# A helical minibinder against a Flavobacterium DUF4468 protein

The starting design is a 67-residue helical minibinder that rests its first and third helices against a DUF4468 domain-containing protein from Flavobacterium. All structures and outcomes here come from computation, with no measured affinities behind them.

Target sequence: MKHLFTLLLFTVFFNSFSQSTKFEFTKDGFTDFLVTEIPDLKATEIYTKTLNWIKENYNNPDEVIKMTIVNEKIRINGYSKSYTCANSMGVKVCSDANYIIEISFKDNKYKIDPIELSSLNPDNPTVKSNFDFNNTEIYFDKKGELKKFTKDFPKDVEFLFNGINESLKNYILGLNKDVENDW

Starting binder: SNASPAEAAKIFKNLILDLPVLIGDLQTFEERAAYVKMRLGEKTNASEEQKEELYQRMLKVIEEIDQ

The two are predicted to dock like this:
Amino acid sequence: MKHLFTLLLFTVFFNSFSQSTKFEFTKDGFTDFLVTEIPDLKATEIYTKTLNWIKENYNNPDEVIKMTIVNEKIRINGYSKSYTCANSMGVKVCSDANYIIEISFKDNKYKIDPIELSSLNPDNPTVKSNFDFNNTEIYFDKKGELKKFTKDFPKDVEFLFNGINESLKNYILGLNKDVENDW
Amino acid sequence: SNASPAEAAKIFKNLILDLPVLIGDLQTFEERAAYVKMRLGEKTNASEEQKEELYQRMLKVIEEIDQ
Repeated sequence: MKHLFTLLLFTVFFNSFSQSTKFEFTKDGFTDFLVTEIPDLKATEIYTKTLNWIKENYNNPDEVIKMTIVNEKIRINGYSKSYTCANSMGVKVCSDANYIIEISFKDNKYKIDPIELSSLNPDNPTVKSNFDFNNTEIYFDKKGELKKFTKDFPKDVEFLFNGINESLKNYILGLNKDVENDW
Repeated sequence: SNASPAEAAKIFKNLILDLPVLIGDLQTFEERAAYVKMRLGEKTNASEEQKEELYQRMLKVIEEIDQ
């Protein structure tokens, strides 16, 4: 009796540890946001490091930053070349991404929230399409399986936003700083 | 006045570059086919026969979108 009850509690606990720490695009939609723990840093410190990360990783930081609430929130508009590619009839073409993310700060953590993504034709940027994070019928069939032609698109969206988050997280934690300062 | 093979390939590539619109903004085969026909009506070196060949190739691309 007692051991069976204890085993059930462990099962619930393991399910809690299986929660995603990365963006995933599934038949049920795209991950809404991620929260990243930053031990021993206050919101003001994480905010300041994030501003510096933007200045170092974006070519025109003043144009990229669209809104700030000091120590609380930053909204940025970014661009990524060739984030998704398709092959059809022997031709490979790649689209560019224009995206908007919001980053919010609290003591010992930040939240990253993709709020917009557009795919653009790089040779004619007026040809673009906005991604609906909740409309998965374009990419998944009625059985919930990936459609063949666009099978790589969900992973490309995941890679885009997970890459942004890993870059920010590593910057705030000071990873690779010893390599950059060893001159 | 015929497009060269290289020019025809460029026209086809430019049509494929519109996949964001074909996939994301248009929902039916008919809408997508009409979009492609409109794009092929733009000024090019392609003859009407070459445009029809390009159109038929793009219909095969459109058929793939929902598979």

On binder helix 1, F12, K13, I16 and L17 cover the target's M89, V91 and V93. Further along, D18 and D25 hydrogen-bond to target N121 and S129, while L19 and I23 lean on target F149. Helix 3 meets target S88, M89 and F149, and the binder's tail reaches target K147 and K148. Each round is compared with the reference, meaning the best design so far.

## The middle of helix 1 and the flank of helix 3

Round 1 tests L19→A, and the modelled interaction gets much weaker. Leucine rests against target F149, whereas the alanine variant has no reliable pose. Trimming the side chain to a methyl probably removes useful cover for the aromatic ring.

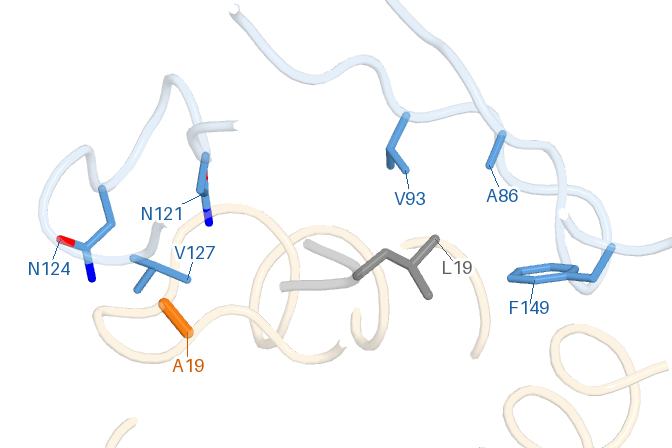
L19→A overlaid on the reference pose near target V93, V127 and F149, with the old side chain gray, the new one orange and target residues blue. Throughout, dashed lines are the polar contacts of just the one model drawn; the text follows the consensus of the predictions, so the two can differ.

In round 2, I16→N is predicted to be harmful. Isoleucine lies against target V93, and with asparagine the binder's placement becomes uncertain. A polar amide is likely a poor partner for valine, whose side chain offers no hydrogen bonds.

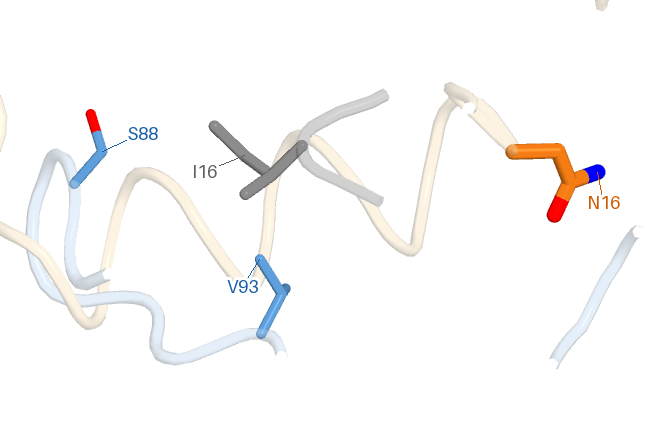
I16→N overlaid on the reference pose, beside target S88 and V93.

With L17→E in round 3, the modelled interaction weakens sharply. Leucine touches target V93, N121 and D123, and the variant cannot be placed with confidence. Glutamate may suffer both from partial burial against the valine and from repulsion by the aspartate.

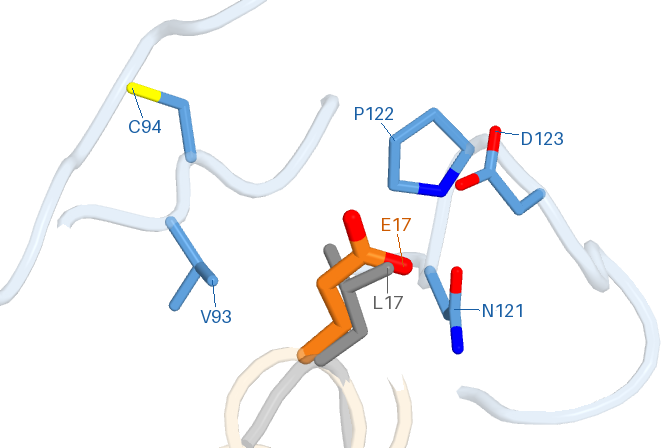
L17→E overlaid on the reference pose, among target V93, N121 and D123.

Round 4 makes R57→Q on helix 3, which is predicted to be very harmful. Arginine only grazes target M89, yet the shorter, neutral glutamine leaves no dependable pose. The contacts do not explain so large an effect.

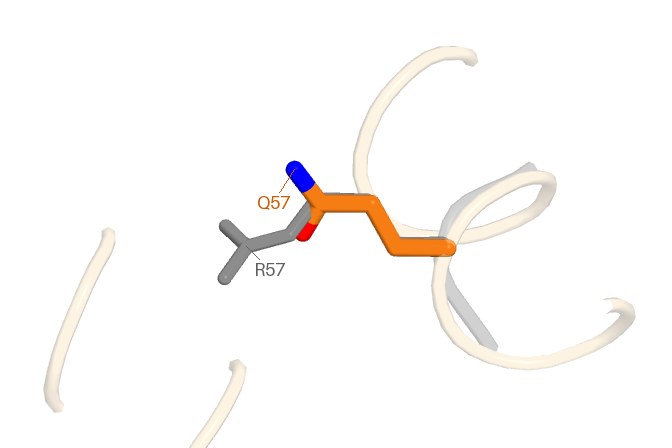
R57→Q overlaid on the reference pose, with no target residue near enough to draw.

## Helix 1 and the C-terminal tail

Round 5 combines L17→E/D66→E, and the modelled interaction gets much weaker. In the reference, tail residue D66 forms a salt bridge with target K147. Glutamate keeps that charge, but the pose is too uncertain to show whether the bridge survives. L17→E is very harmful in the model by itself, so the effect of D66→E is unknown.

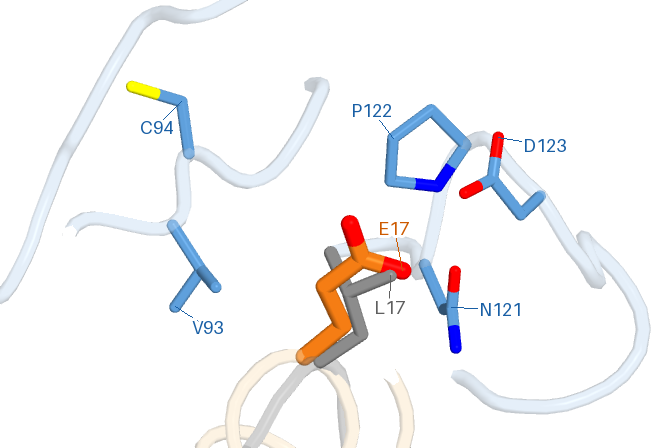
L17→E from the paired mutation, overlaid on the reference pose near target V93, N121 and D123.

L19→R, in round 6, is predicted to be very harmful. Leucine's contact with target F149 gives way to an unresolved pose. Arginine can stack on aromatic rings, but this result and the alanine one together suggest that the starting design prefers a medium-sized hydrophobic group here.

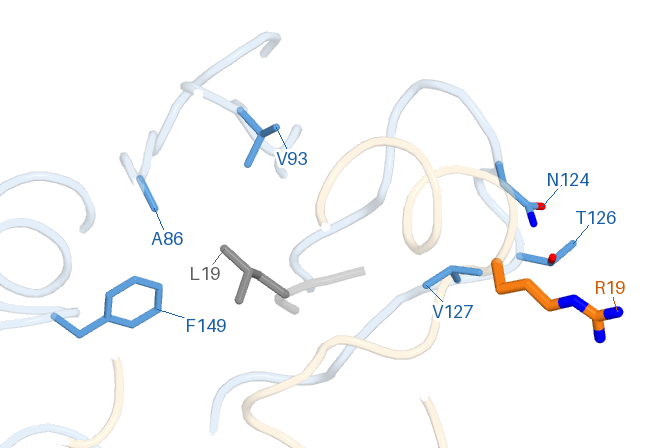
L19→R overlaid on the reference pose, near target N124, V127 and F149.

In round 7, D18→Q/D66→E greatly weakens the modelled interaction. Binder D18 hydrogen-bonds to target N121 and touches V127, while binder D66 pairs with target K147. The variant has no trustworthy pose. Lengthening both side chains could misalign these polar contacts, but neither mutation is tested alone.

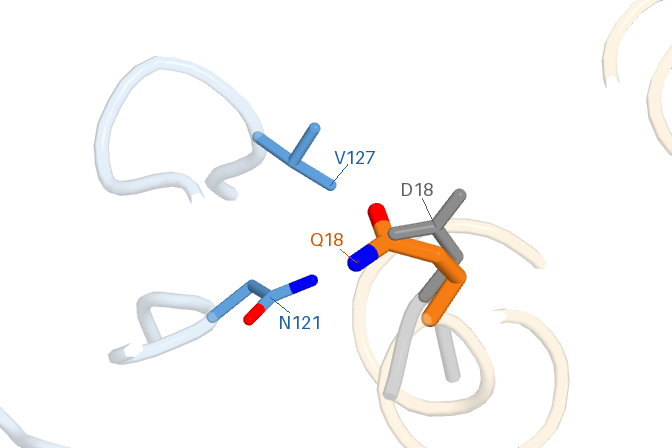
D18→Q overlaid on the reference pose, with target N121 and V127.

Round 8 introduces N14→W on helix 1, and the predicted harm is large. Asparagine merely brushes target N121 and D123, and with tryptophan no clear pose emerges. A bulky indole may fit badly beside this polar loop.

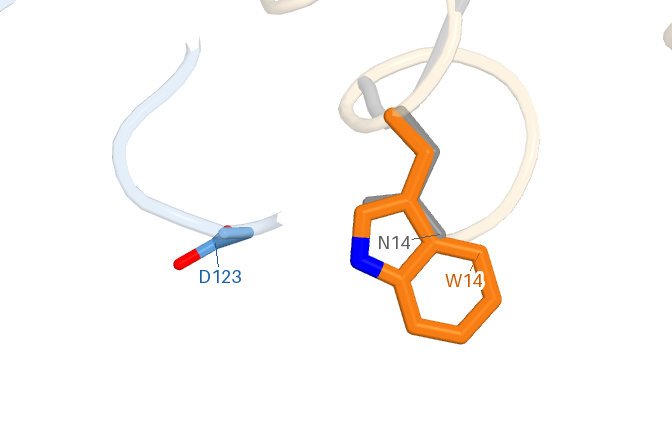
N14→W overlaid on the reference pose, next to target D123.

The modelled interaction gets weaker with Q67→E in round 9. The binder's last residue makes a backbone-to-backbone hydrogen bond with target K148, and the variant's placement is doubtful. Glutamate has the same backbone, so this contact does not account for the result.

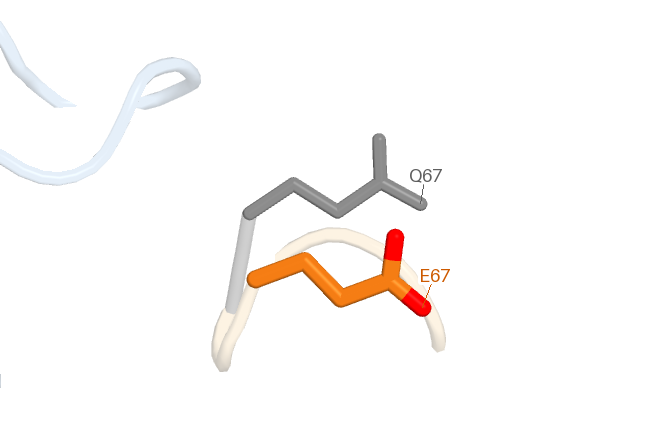
Q67→E, with no target residue near enough to draw.

## Along the target's strands

Round 10 pairs V21→M/D25→Y at the end of helix 1 and is predicted to be very harmful. Valine sits on target V127 and aspartate hydrogen-bonds to target S129, whereas the variant lacks a reliable pose. The larger side chains may crowd this surface, though their effects cannot be separated.

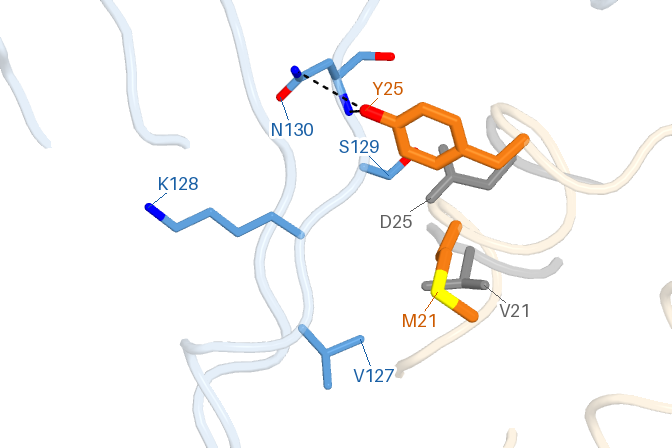
V21→M/D25→Y beside target V127, K128, S129 and N130.

With I16→V/D25→Q in round 11, the modelled interaction becomes far weaker. The original residues meet target V93 and S129, and the new ones cannot be confidently located. One mutation shortens a hydrophobic side chain and the other removes a charge, so either or both could be responsible.

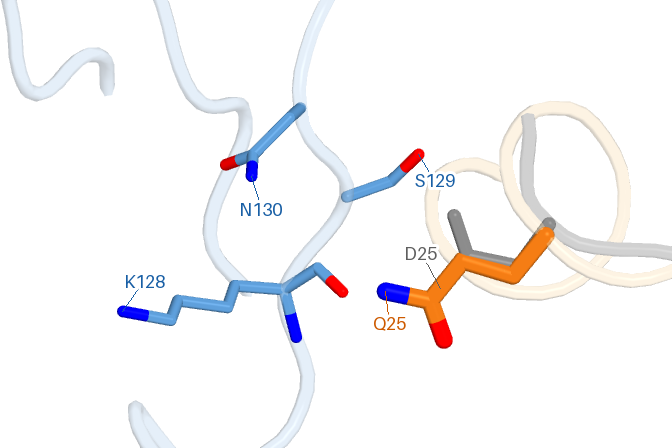
D25→Q overlaid on the reference pose, near target K128, S129 and N130.

Round 12 tries L17→F/E64→P, with much weaker modelled binding as the result. Binder L17 lies on target V93, N121 and D123, while E64 on helix 3 hydrogen-bonds to target S88 and touches F149. No convincing pose remains. Proline cannot make that side-chain bond and tends to disrupt helices, but the added bulk at position 17 may also matter.

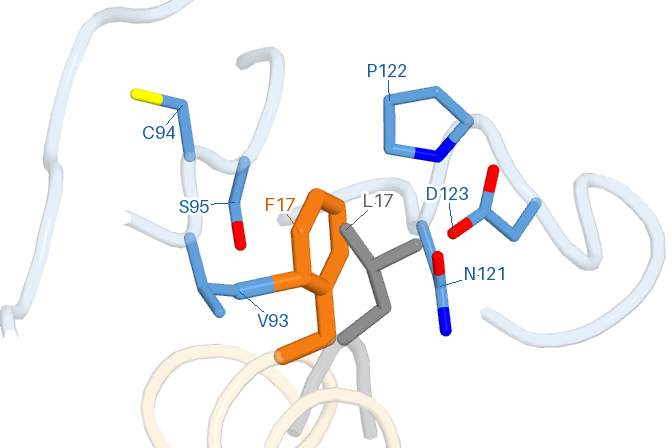
L17→F among target V93, C94, S95, N121 and D123.

F12→V, in round 13, is predicted to do considerable harm. The ring on helix 1 covers target M89 and V91, and the valine variant has no settled placement. Valine is probably too short to span this hydrophobic patch, and it is also less suited to a helix.

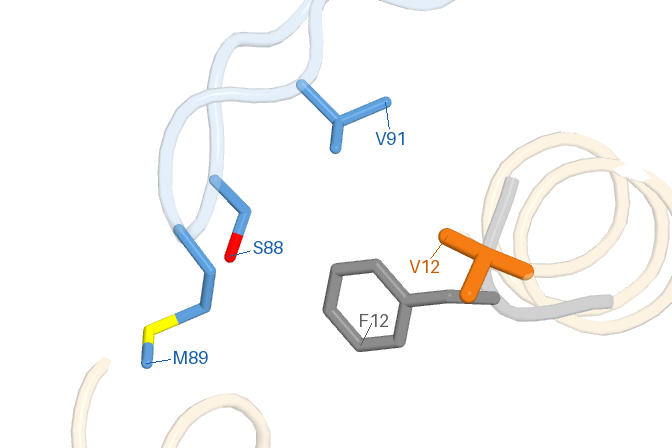
F12→V overlaid on the reference pose, facing target S88, M89 and V91.

## The end of helix 1 and the adjoining loop

Round 14 makes D25→E, and the modelled interaction gets much stronger. Like aspartate, glutamate hydrogen-bonds to target S129 and rests against it. The difference appears at binder P20, which gains contact with target L120 and K128 and loses its backbone hydrogen bond to S129. The extra methylene may let the helix settle differently while keeping a carboxylate on the serine, although the contacts do not fully explain the size of the gain. This variant becomes the reference.

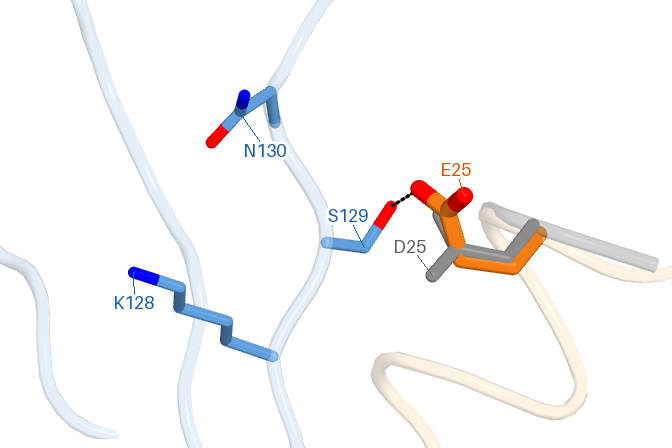
D25→E beside target K128, S129 and N130.

In round 15, G24→P/G41→K is predicted to be helpful. Glycine 24 only skims target S129 and I138, whereas proline sits against S129. Binder position 41, on helix 2, has no lasting target contact before or after. Elsewhere, binder N14 gains a hydrogen bond to target N121, L17 trades target P122 and D123 for C94, and L19 leaves target F149. Replacing flexible glycines may stiffen the binder, but neither mutation can take the credit alone. Both are carried forward.

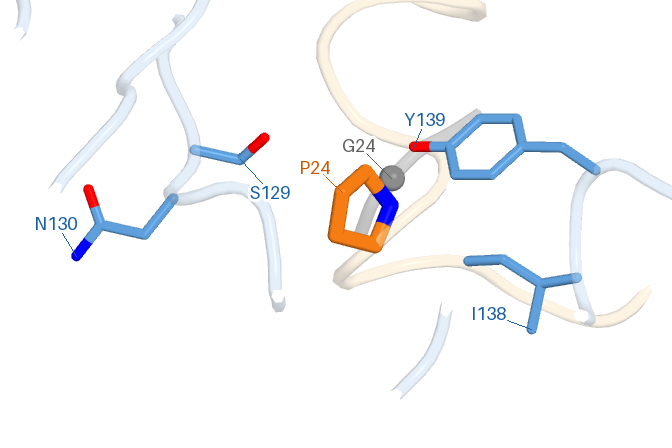
G24→P near target S129, N130, I138 and Y139.

P20→F, in round 16, strengthens the modelled interaction. In the reference, proline touches target F149. Phenylalanine keeps that contact and extends to target T84, C85, A86, V93, S95 and T150, apparently filling a largely nonpolar hollow between the strands and the loop. Binder I16 and I23 also gain contact with F149, while V61 loses it and E25 no longer rests against target S129. The mutation joins the reference.

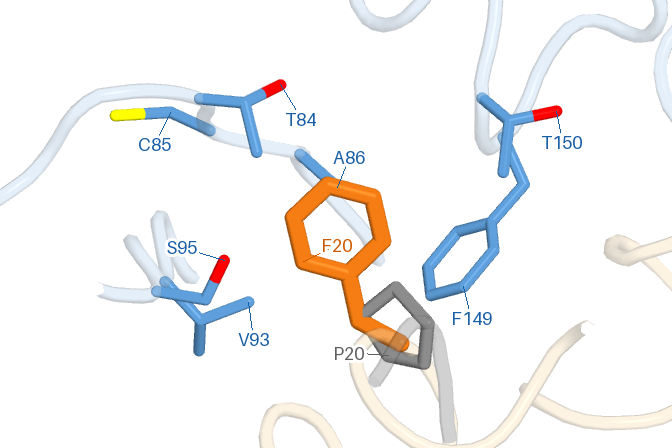
P20→F among target T84, C85, A86, V93, S95, F149 and T150.

Round 17 tests Q27→D in the loop after helix 1, and it is predicted to be harmless, leaving the interaction about the same. Glutamine scarcely reaches target I138, and aspartate makes no persistent contact, though binder E25 settles back against target S129. The position probably lies too far out to matter much, and the mutation is not kept.

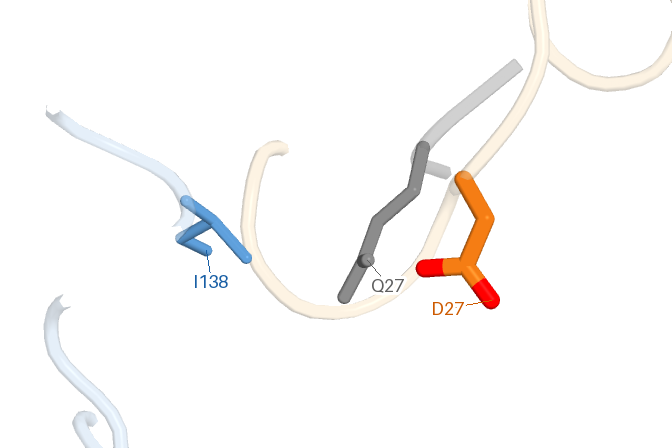
Q27→D near target I138.

## The interface as a whole

The best design overall comes from round 16 and carries P20→F/G24→P/D25→E/G41→K. Its modelled interaction is much stronger than that of the starting design, and its interface is predicted with confidence.

Final binder: SNASPAEAAKIFKNLILDLFVLIPELQTFEERAAYVKMRLKEKTNASEEQKEELYQRMLKVIEEIDQ

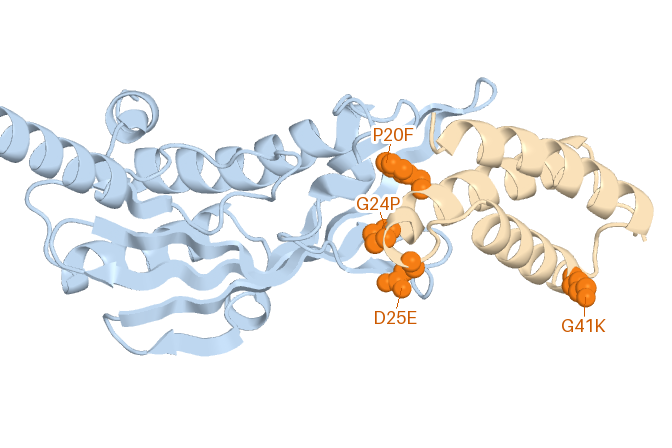
The final complex, with the target pale blue, the binder pale orange and the side chains that differ from the start shown as orange spheres.

The predictions favor a hydrophobic face on helix 1. It has an aromatic F12 over target M89 and V91, aliphatic I16 and L17 around target V93, and an aromatic F20 between the target's strands and F149. Binder V21 and I23 extend this face toward target V127 and Y139.

Polar contacts border that core. Binder N14 and D18 hydrogen-bond to target N121, E64 bonds to target S88, and D66 pairs with target K147, though the paired mutations leave the separate importance of D18, E64 and D66 open. Near target S129, the predictions prefer glutamate to aspartate at position 25, even though E25 is not a steady contact in the final model. They also favor P24 when it comes with K41.

The mutations to avoid, by these predictions, are those that shrink F12, put a polar or charged group at 16 or 17, or add a bulky ring at 14. Binder L19, R57 and Q67 are also best kept. Their side chains show little direct role in the final interface, but every replacement tried there weakens the starting design's modelled interaction.